Student: The target is a putative tick transposon protein from Ixodidae: MTMFNEITKHYKLQRRVYSPPHHKLNRAQSVQWRQLQTKSYRNLALLHAMYPEIYATAQCKDCKARASLEHILWECQVLNHSNENAASTDSLRARWLAVLLSSVLDDQLWAIQRAEEAARRQDLLADT

The starting minibinder is: SRKEKLIKEFASAKDVNDFIVDMLLYHDEPAKDENFTEKDEEEVDKEIDIAGEEAFNIFLKRVQ

A model of the two together, with the target as the first chain:
Amino acid sequence: MTMFNEITKHYKLQRRVYSPPHHKLNRAQSVQWRQLQTKSYRNLALLHAMYPEIYATAQCKDCKARASLEHILWECQVLNHSNENAASTDSLRARWLAVLLSSVLDDQLWAIQRAEEAARRQDLLADT
Amino acid sequence: SRKEKLIKEFASAKDVNDFIVDMLLYHDEPAKDENFTEKDEEEVDKEIDIAGEEAFNIFLKRVQ
């Protein structure tokens, strides 16, 4: 089965390149960490593609662009305008890519916290 | 059996992405143990290879 061979190749690459969840992360945080590394963390582009009856649009809640994971984490124009460093989109991207390779607890917590904030902006988290 | 439990666990994934994440987390938990060796890693990889292929075929039939 060639499809399973692609999945096992992806799995083996993820294990060797990307740091596992830090042992102080709880189970939910560990799931989120691996979801970020595999680009499966909740975002409207993914959810619309998988469940169009539930998620009717892939559009970002903050702007009209496609709300991919990369968009909600660092590409969003609204996010860039609220950051005084609009030219820093490339440096935020570089930080995310470096953080996802990090074994340091604070880096992993930074990523998880930022992802939760991004998902909340897109109404993808229940909040009180 | 252990193999049958793993097949049920992996095959219950909601989608392909959750399937991959479940396999990663299965390896991540024992790898946190300081006594975890390269031999232990090979055993976990074998369990995943054996159970994963069968589980994936069951998963594909379920989700089409």

Tutor: Nothing here is measured: all structures and effects on binding are a model's predictions.

Student: What does E9R/D22E do?

Tutor: Predicted affinity is much higher. Neither original residue has a lasting contact with the target. Now E22, on binder helix 2, forms a salt bridge with target R27, although R9, on helix 1, brings a positive charge near that same arginine. Binder N17 and D18 also gain hydrogen bonds to the target's T38 backbone and S40, respectively. Neither swap can take sole credit, but both carry forward: this variant becomes the template, the best design so far, against which new swaps are judged.

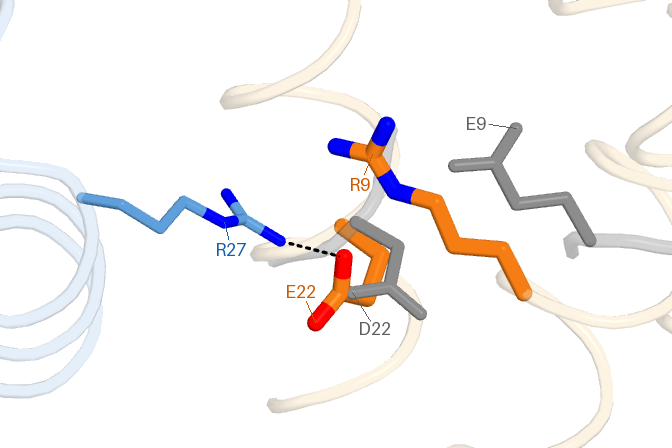
E9R/D22E beside target R27, with old side chains gray, new ones orange and target residues blue. Only one of the repeated predictions is pictured each time, with dashes for its possible hydrogen bonds; only those that persist from model to model count as bonds in the text.

Student: And L25H, on helix 2?

Tutor: The calculation strongly disfavors it. The leucine rests against target S30, V31 and R34. Histidine keeps V31 and hydrogen-bonds to target R27, but leaves S30 and R34. A polar ring is probably a poor substitute for a hydrophobic side chain on this patch.

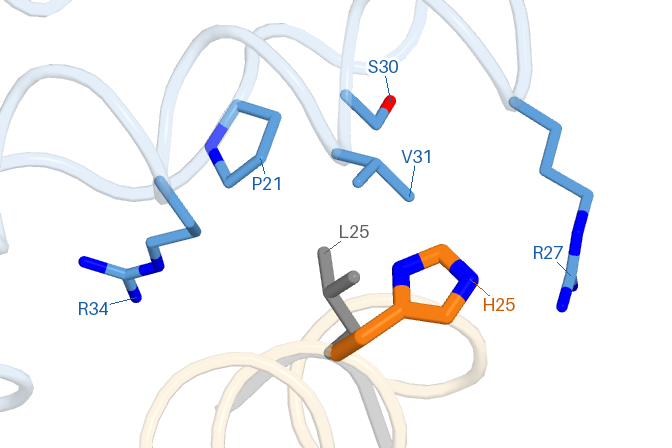
L25H with target R27, S30, V31 and R34.

Student: What about H27Q, further along that helix?

Tutor: It is predicted to destabilize the complex considerably. Both side chains lie against target R15, and glutamine even adds a hydrogen bond to it. However, the hydrogen bonds from binder N17 and D18 to target T38 and S40 disappear. Perhaps the histidine ring helps seat the whole helix.

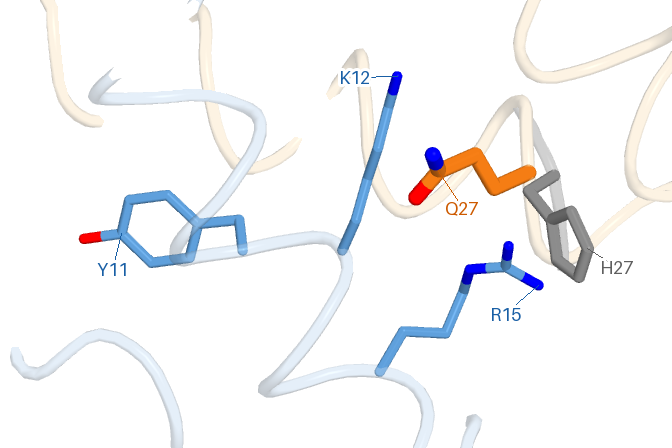
H27Q with target Y11, K12 and R15.

Student: How does K32R fare?

Tutor: Predicted affinity is higher, so R32 joins the template. Lysine and arginine both reach from helix 2 to H23 in a target loop. Arginine's flat guanidinium group may suit a histidine neighbor better, but the unchanged contacts don't explain the gain.

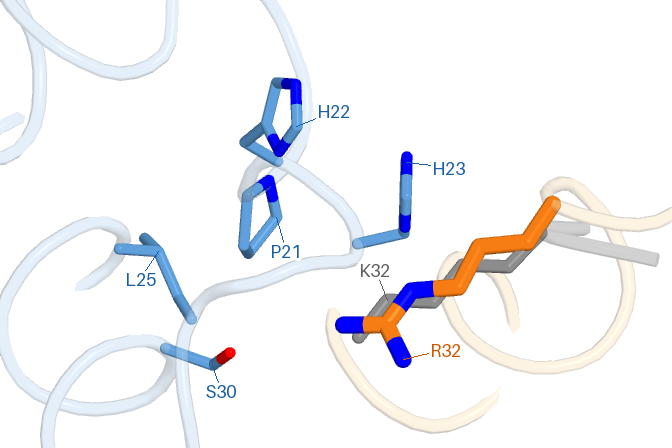
K32R with target P21, H22 and H23.

Student: On helix 3, what happens with D49E/F56L?

Tutor: The pair is disfavored by the calculation. D49 only grazes target F4 and T8, whereas the longer E49 forms a salt bridge with target K12. L56 keeps the phenylalanine's partners, target F4 and I7, and adds M3. Losing the aromatic ring might be the cost, though this variant cannot separate the swaps.

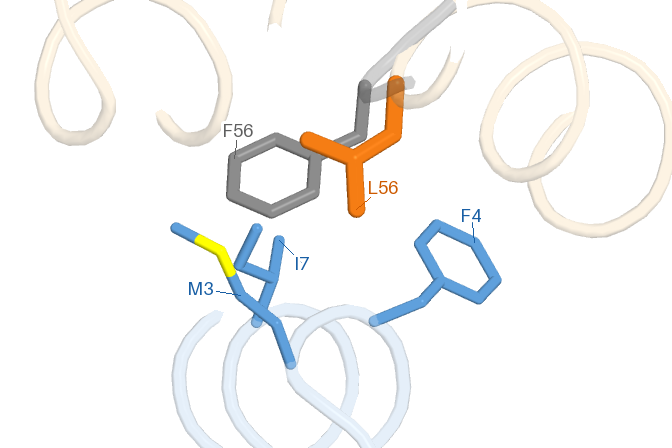
F56L with target M3, F4 and I7.

Student: And G52A/F56E?

Tutor: Predicted affinity is far lower. Alanine, like the glycine, only brushes the target. E56 stays on target F4 but loses I7, and binder M23 loses both. A carboxylate on this hydrophobic patch is the likelier culprit, though the alanine may contribute.

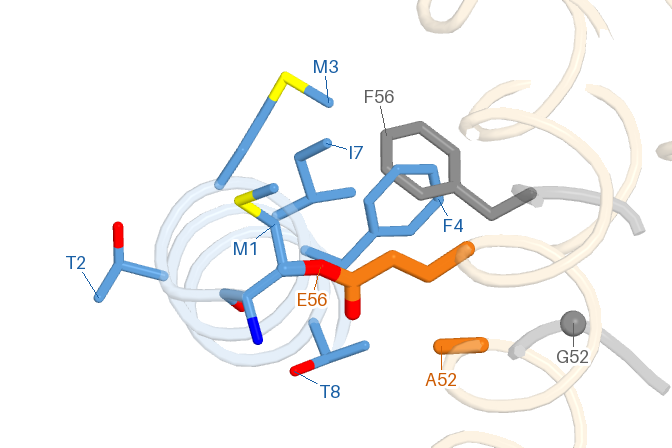
G52A/F56E with target M3, F4, I7 and T8.

Student: What comes of I48R/D49R?

Tutor: These swaps are predicted to destabilize the complex severely. The model cannot place the binder reliably, so the new contacts are unknown. In the template, I48 leans on target Y11. Trading that hydrophobic contact for added positive charge near target K12 and R15 plausibly hurts.

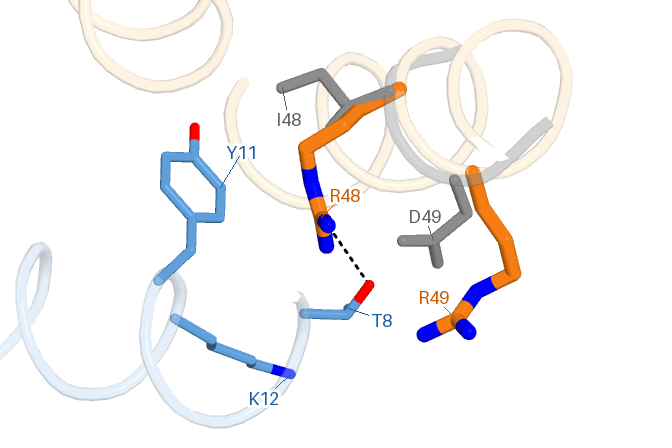
I48R/D49R with target T8, Y11 and K12.

Student: How about L24E/I48F?

Tutor: The calculation disfavors this variant heavily. L24, on helix 2, nestles among target Y11, Q14, R15 and R34. Glutamate gains a salt bridge with R15 but gives up Y11 and Q14. F48 also leaves Y11, shifting to target F4 and T8. Both swaps thus abandon the tyrosine, which the salt bridge apparently cannot offset.

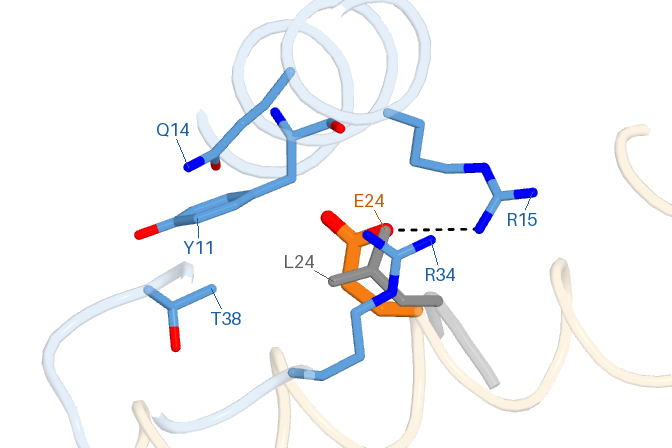
L24E with target Y11, Q14, R15 and R34.

Student: What does D49E do alone?

Tutor: Predicted affinity is essentially unchanged, and the template stays. The glutamate again reaches target K12, which aspartate does not, but the salt bridge seems to add little. That points to F56L as the cause of the drop with D49E/F56L.

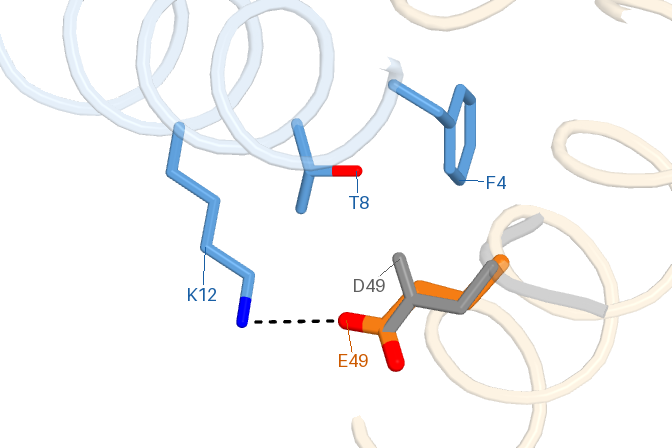
D49E with target F4, T8 and K12.

Student: And R9K/E22S?

Tutor: The calculation is about indifferent, so the template keeps R9 and E22. K9 leaves a positive charge near target R27, and S22 loses the salt bridge to it. Meanwhile, binder R32 gains hydrogen bonds to the backbone of target H22 and H23. Either these compensate or the bridge matters little, so it may not explain the gain from E9R/D22E.

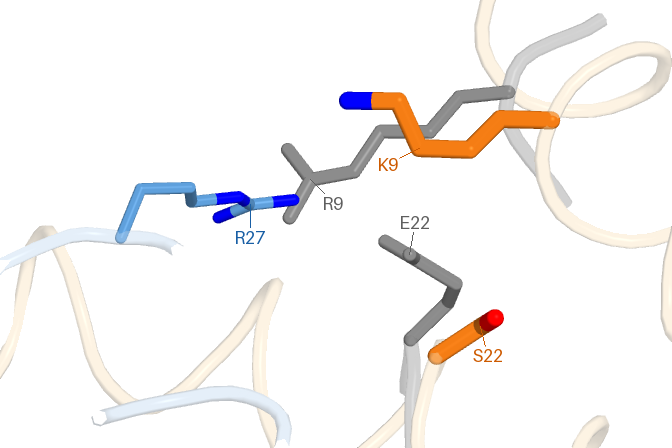
R9K/E22S beside target R27.

Student: What is the result of V21E/L24W?

Tutor: Predicted affinity is much lower, and no trustworthy binding arrangement emerges. In the template, V21 sits against target R34 and Q35, one helical turn from L24. A charge at one position and a bulky ring at the other could each spoil a close fit, but that is only an inference.

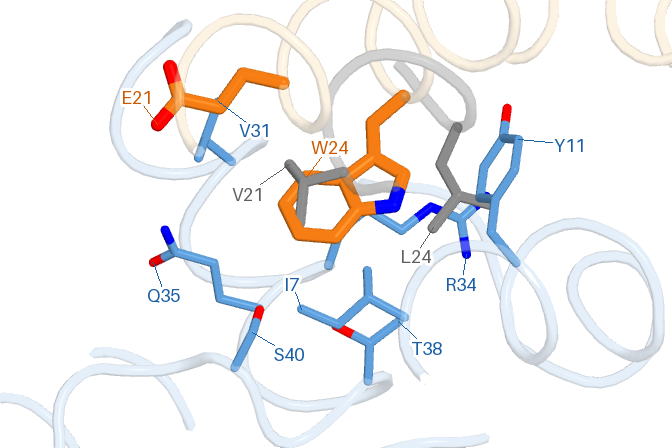
V21E/L24W with target Y11, V31, R34 and Q35.

Student: What about F19M/D49E?

Tutor: This variant is predicted to stabilize the complex, and it becomes the template. F19, on helix 2, touches target I7, while M19 has no persistent target contact. Binder V16 now meets I7, and binder E41 settles against target R15. Here E49 merely skims target F4 and T8, without the K12 salt bridge. Since D49E alone is neutral, F19M probably matters, perhaps by letting its neighbors adjust, though the contacts give no clear reason.

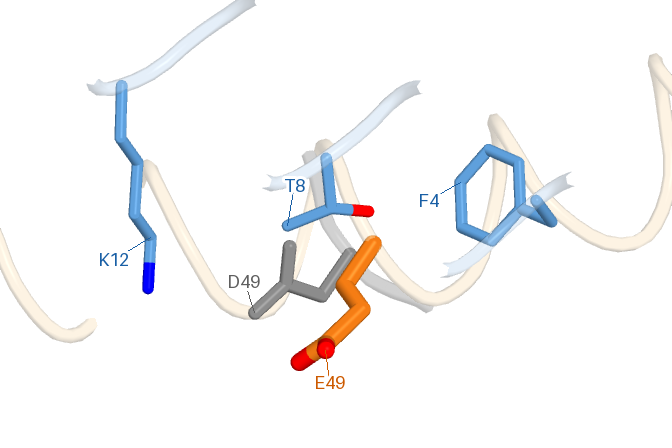
D49E with target F4, T8 and K12.

Student: How does L24M/A55G turn out?

Tutor: It is strongly disfavored by the calculation. M24 keeps target Y11, Q14 and R34 but loses R15. Position 55, on helix 3, makes no regular target contact with either residue, although glycine could loosen the helix.

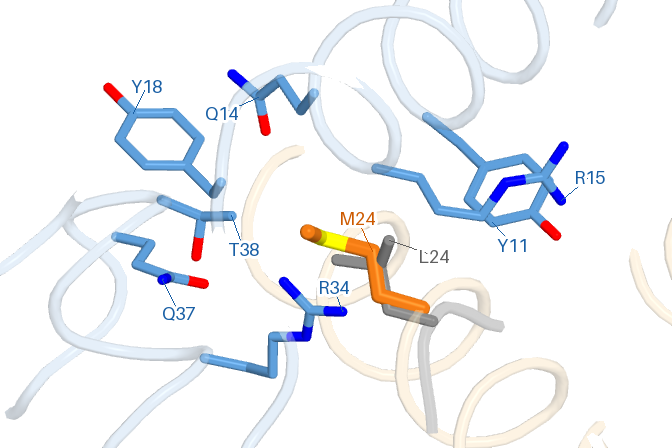
L24M, from L24M/A55G, with target Y11, Q14, R15 and R34.

Student: And L24M by itself?

Tutor: Predicted affinity is again far lower, so the loss does not require A55G. This time methionine touches the same target residues as leucine, although binder E41 fits less closely against target R15. The contacts hardly explain so large a drop. Leucine's branched shape may fill the site better than a flexible, unbranched chain.

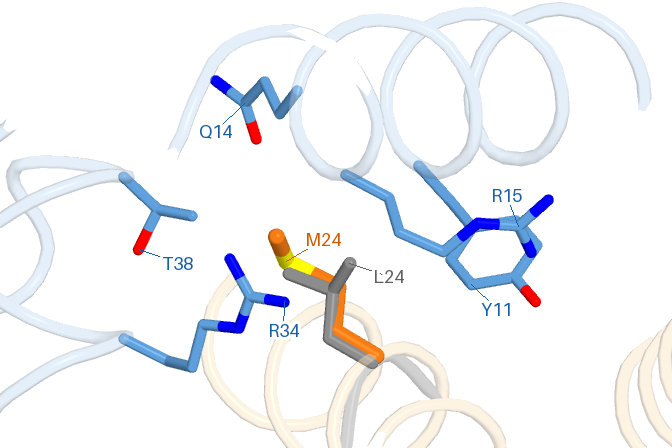
L24M alone with target Y11, Q14, R15 and R34.

Student: What about D15S/L24M?

Tutor: The pair is predicted to destabilize the complex markedly. D15, in a binder loop, touches target M50, and serine loses that contact. M24 keeps the leucine's partners, as it does alone. L24M is enough to account for a large loss, so we learn little about D15S.

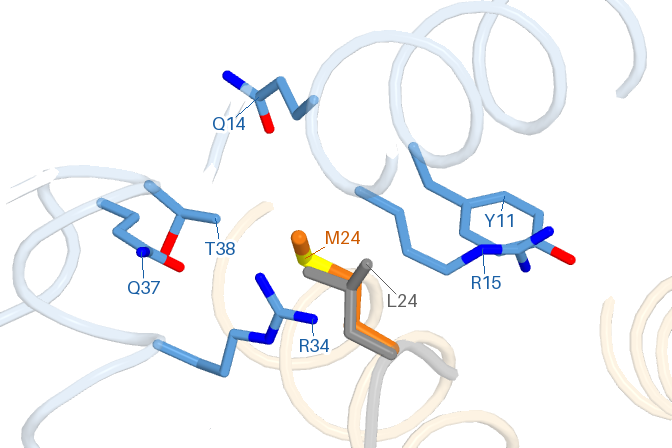
L24M, from D15S/L24M, with target Y11, Q14, R15 and R34.

Student: And P30V?

Tutor: Predicted affinity is lower. Neither proline nor valine at this helix 2 position holds a contact with the target, so the contacts offer no explanation. Proline may help shape the backbone between binder D28 and R32, which both reach the target.

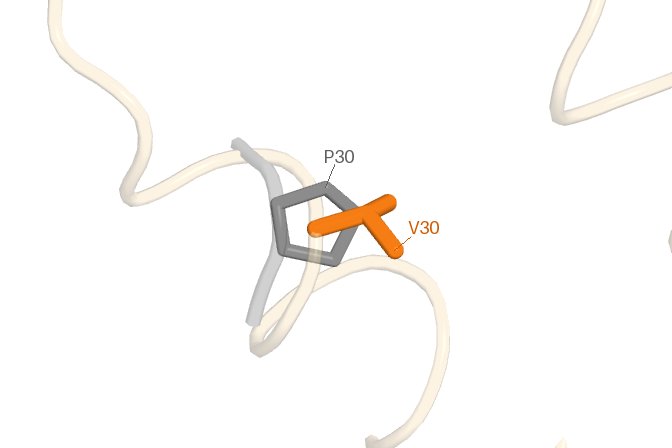
P30V, with no target residue near enough to be drawn.

Student: Which design is best overall?

Tutor: The template carrying E9R/F19M/D22E/K32R/D49E, whose predicted affinity is much higher than the starting design's. Its sequence is: SRKEKLIKRFASAKDVNDMIVEMLLYHDEPARDENFTEKDEEEVDKEIEIAGEEAFNIFLKRVQ

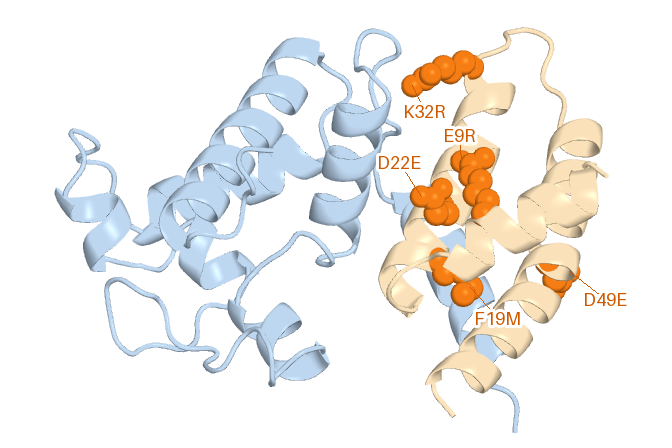
The final complex, with the target pale blue, the binder pale orange and side chains that differ from the start as orange spheres.

Student: So what does this target want from a binder?

Tutor: The predictions favor a closely fitted hydrophobic center. On helix 2, that means leucine at 24, among target Y11, Q14, R15 and R34, and leucine at 25, against target S30, V31 and R34. On helix 3, they favor aromatic F56 on the target's M3, F4 and I7 patch. Binder V21, against target R34 and Q35, and I48, against target Y11, also look worth keeping, though both are changed only in pairs.

Around that center, the calculation prefers histidine at 27 beside target R15, arginine at 32 by the target's P21 to H23 loop, proline at 30 and probably methionine at 19. In the final model, binder D28 forms a salt bridge with target R34, and E41 and D45 do so with target R15, but no variant tests them. The bridges from binder positions 22 and 49 appear optional.

The predictions argue against putting charged or polar groups in the hydrophobic positions, even when they add a salt bridge or hydrogen bond, and against arginines at 48 and 49 together. At position 24, they disfavor even a swap as mild as methionine.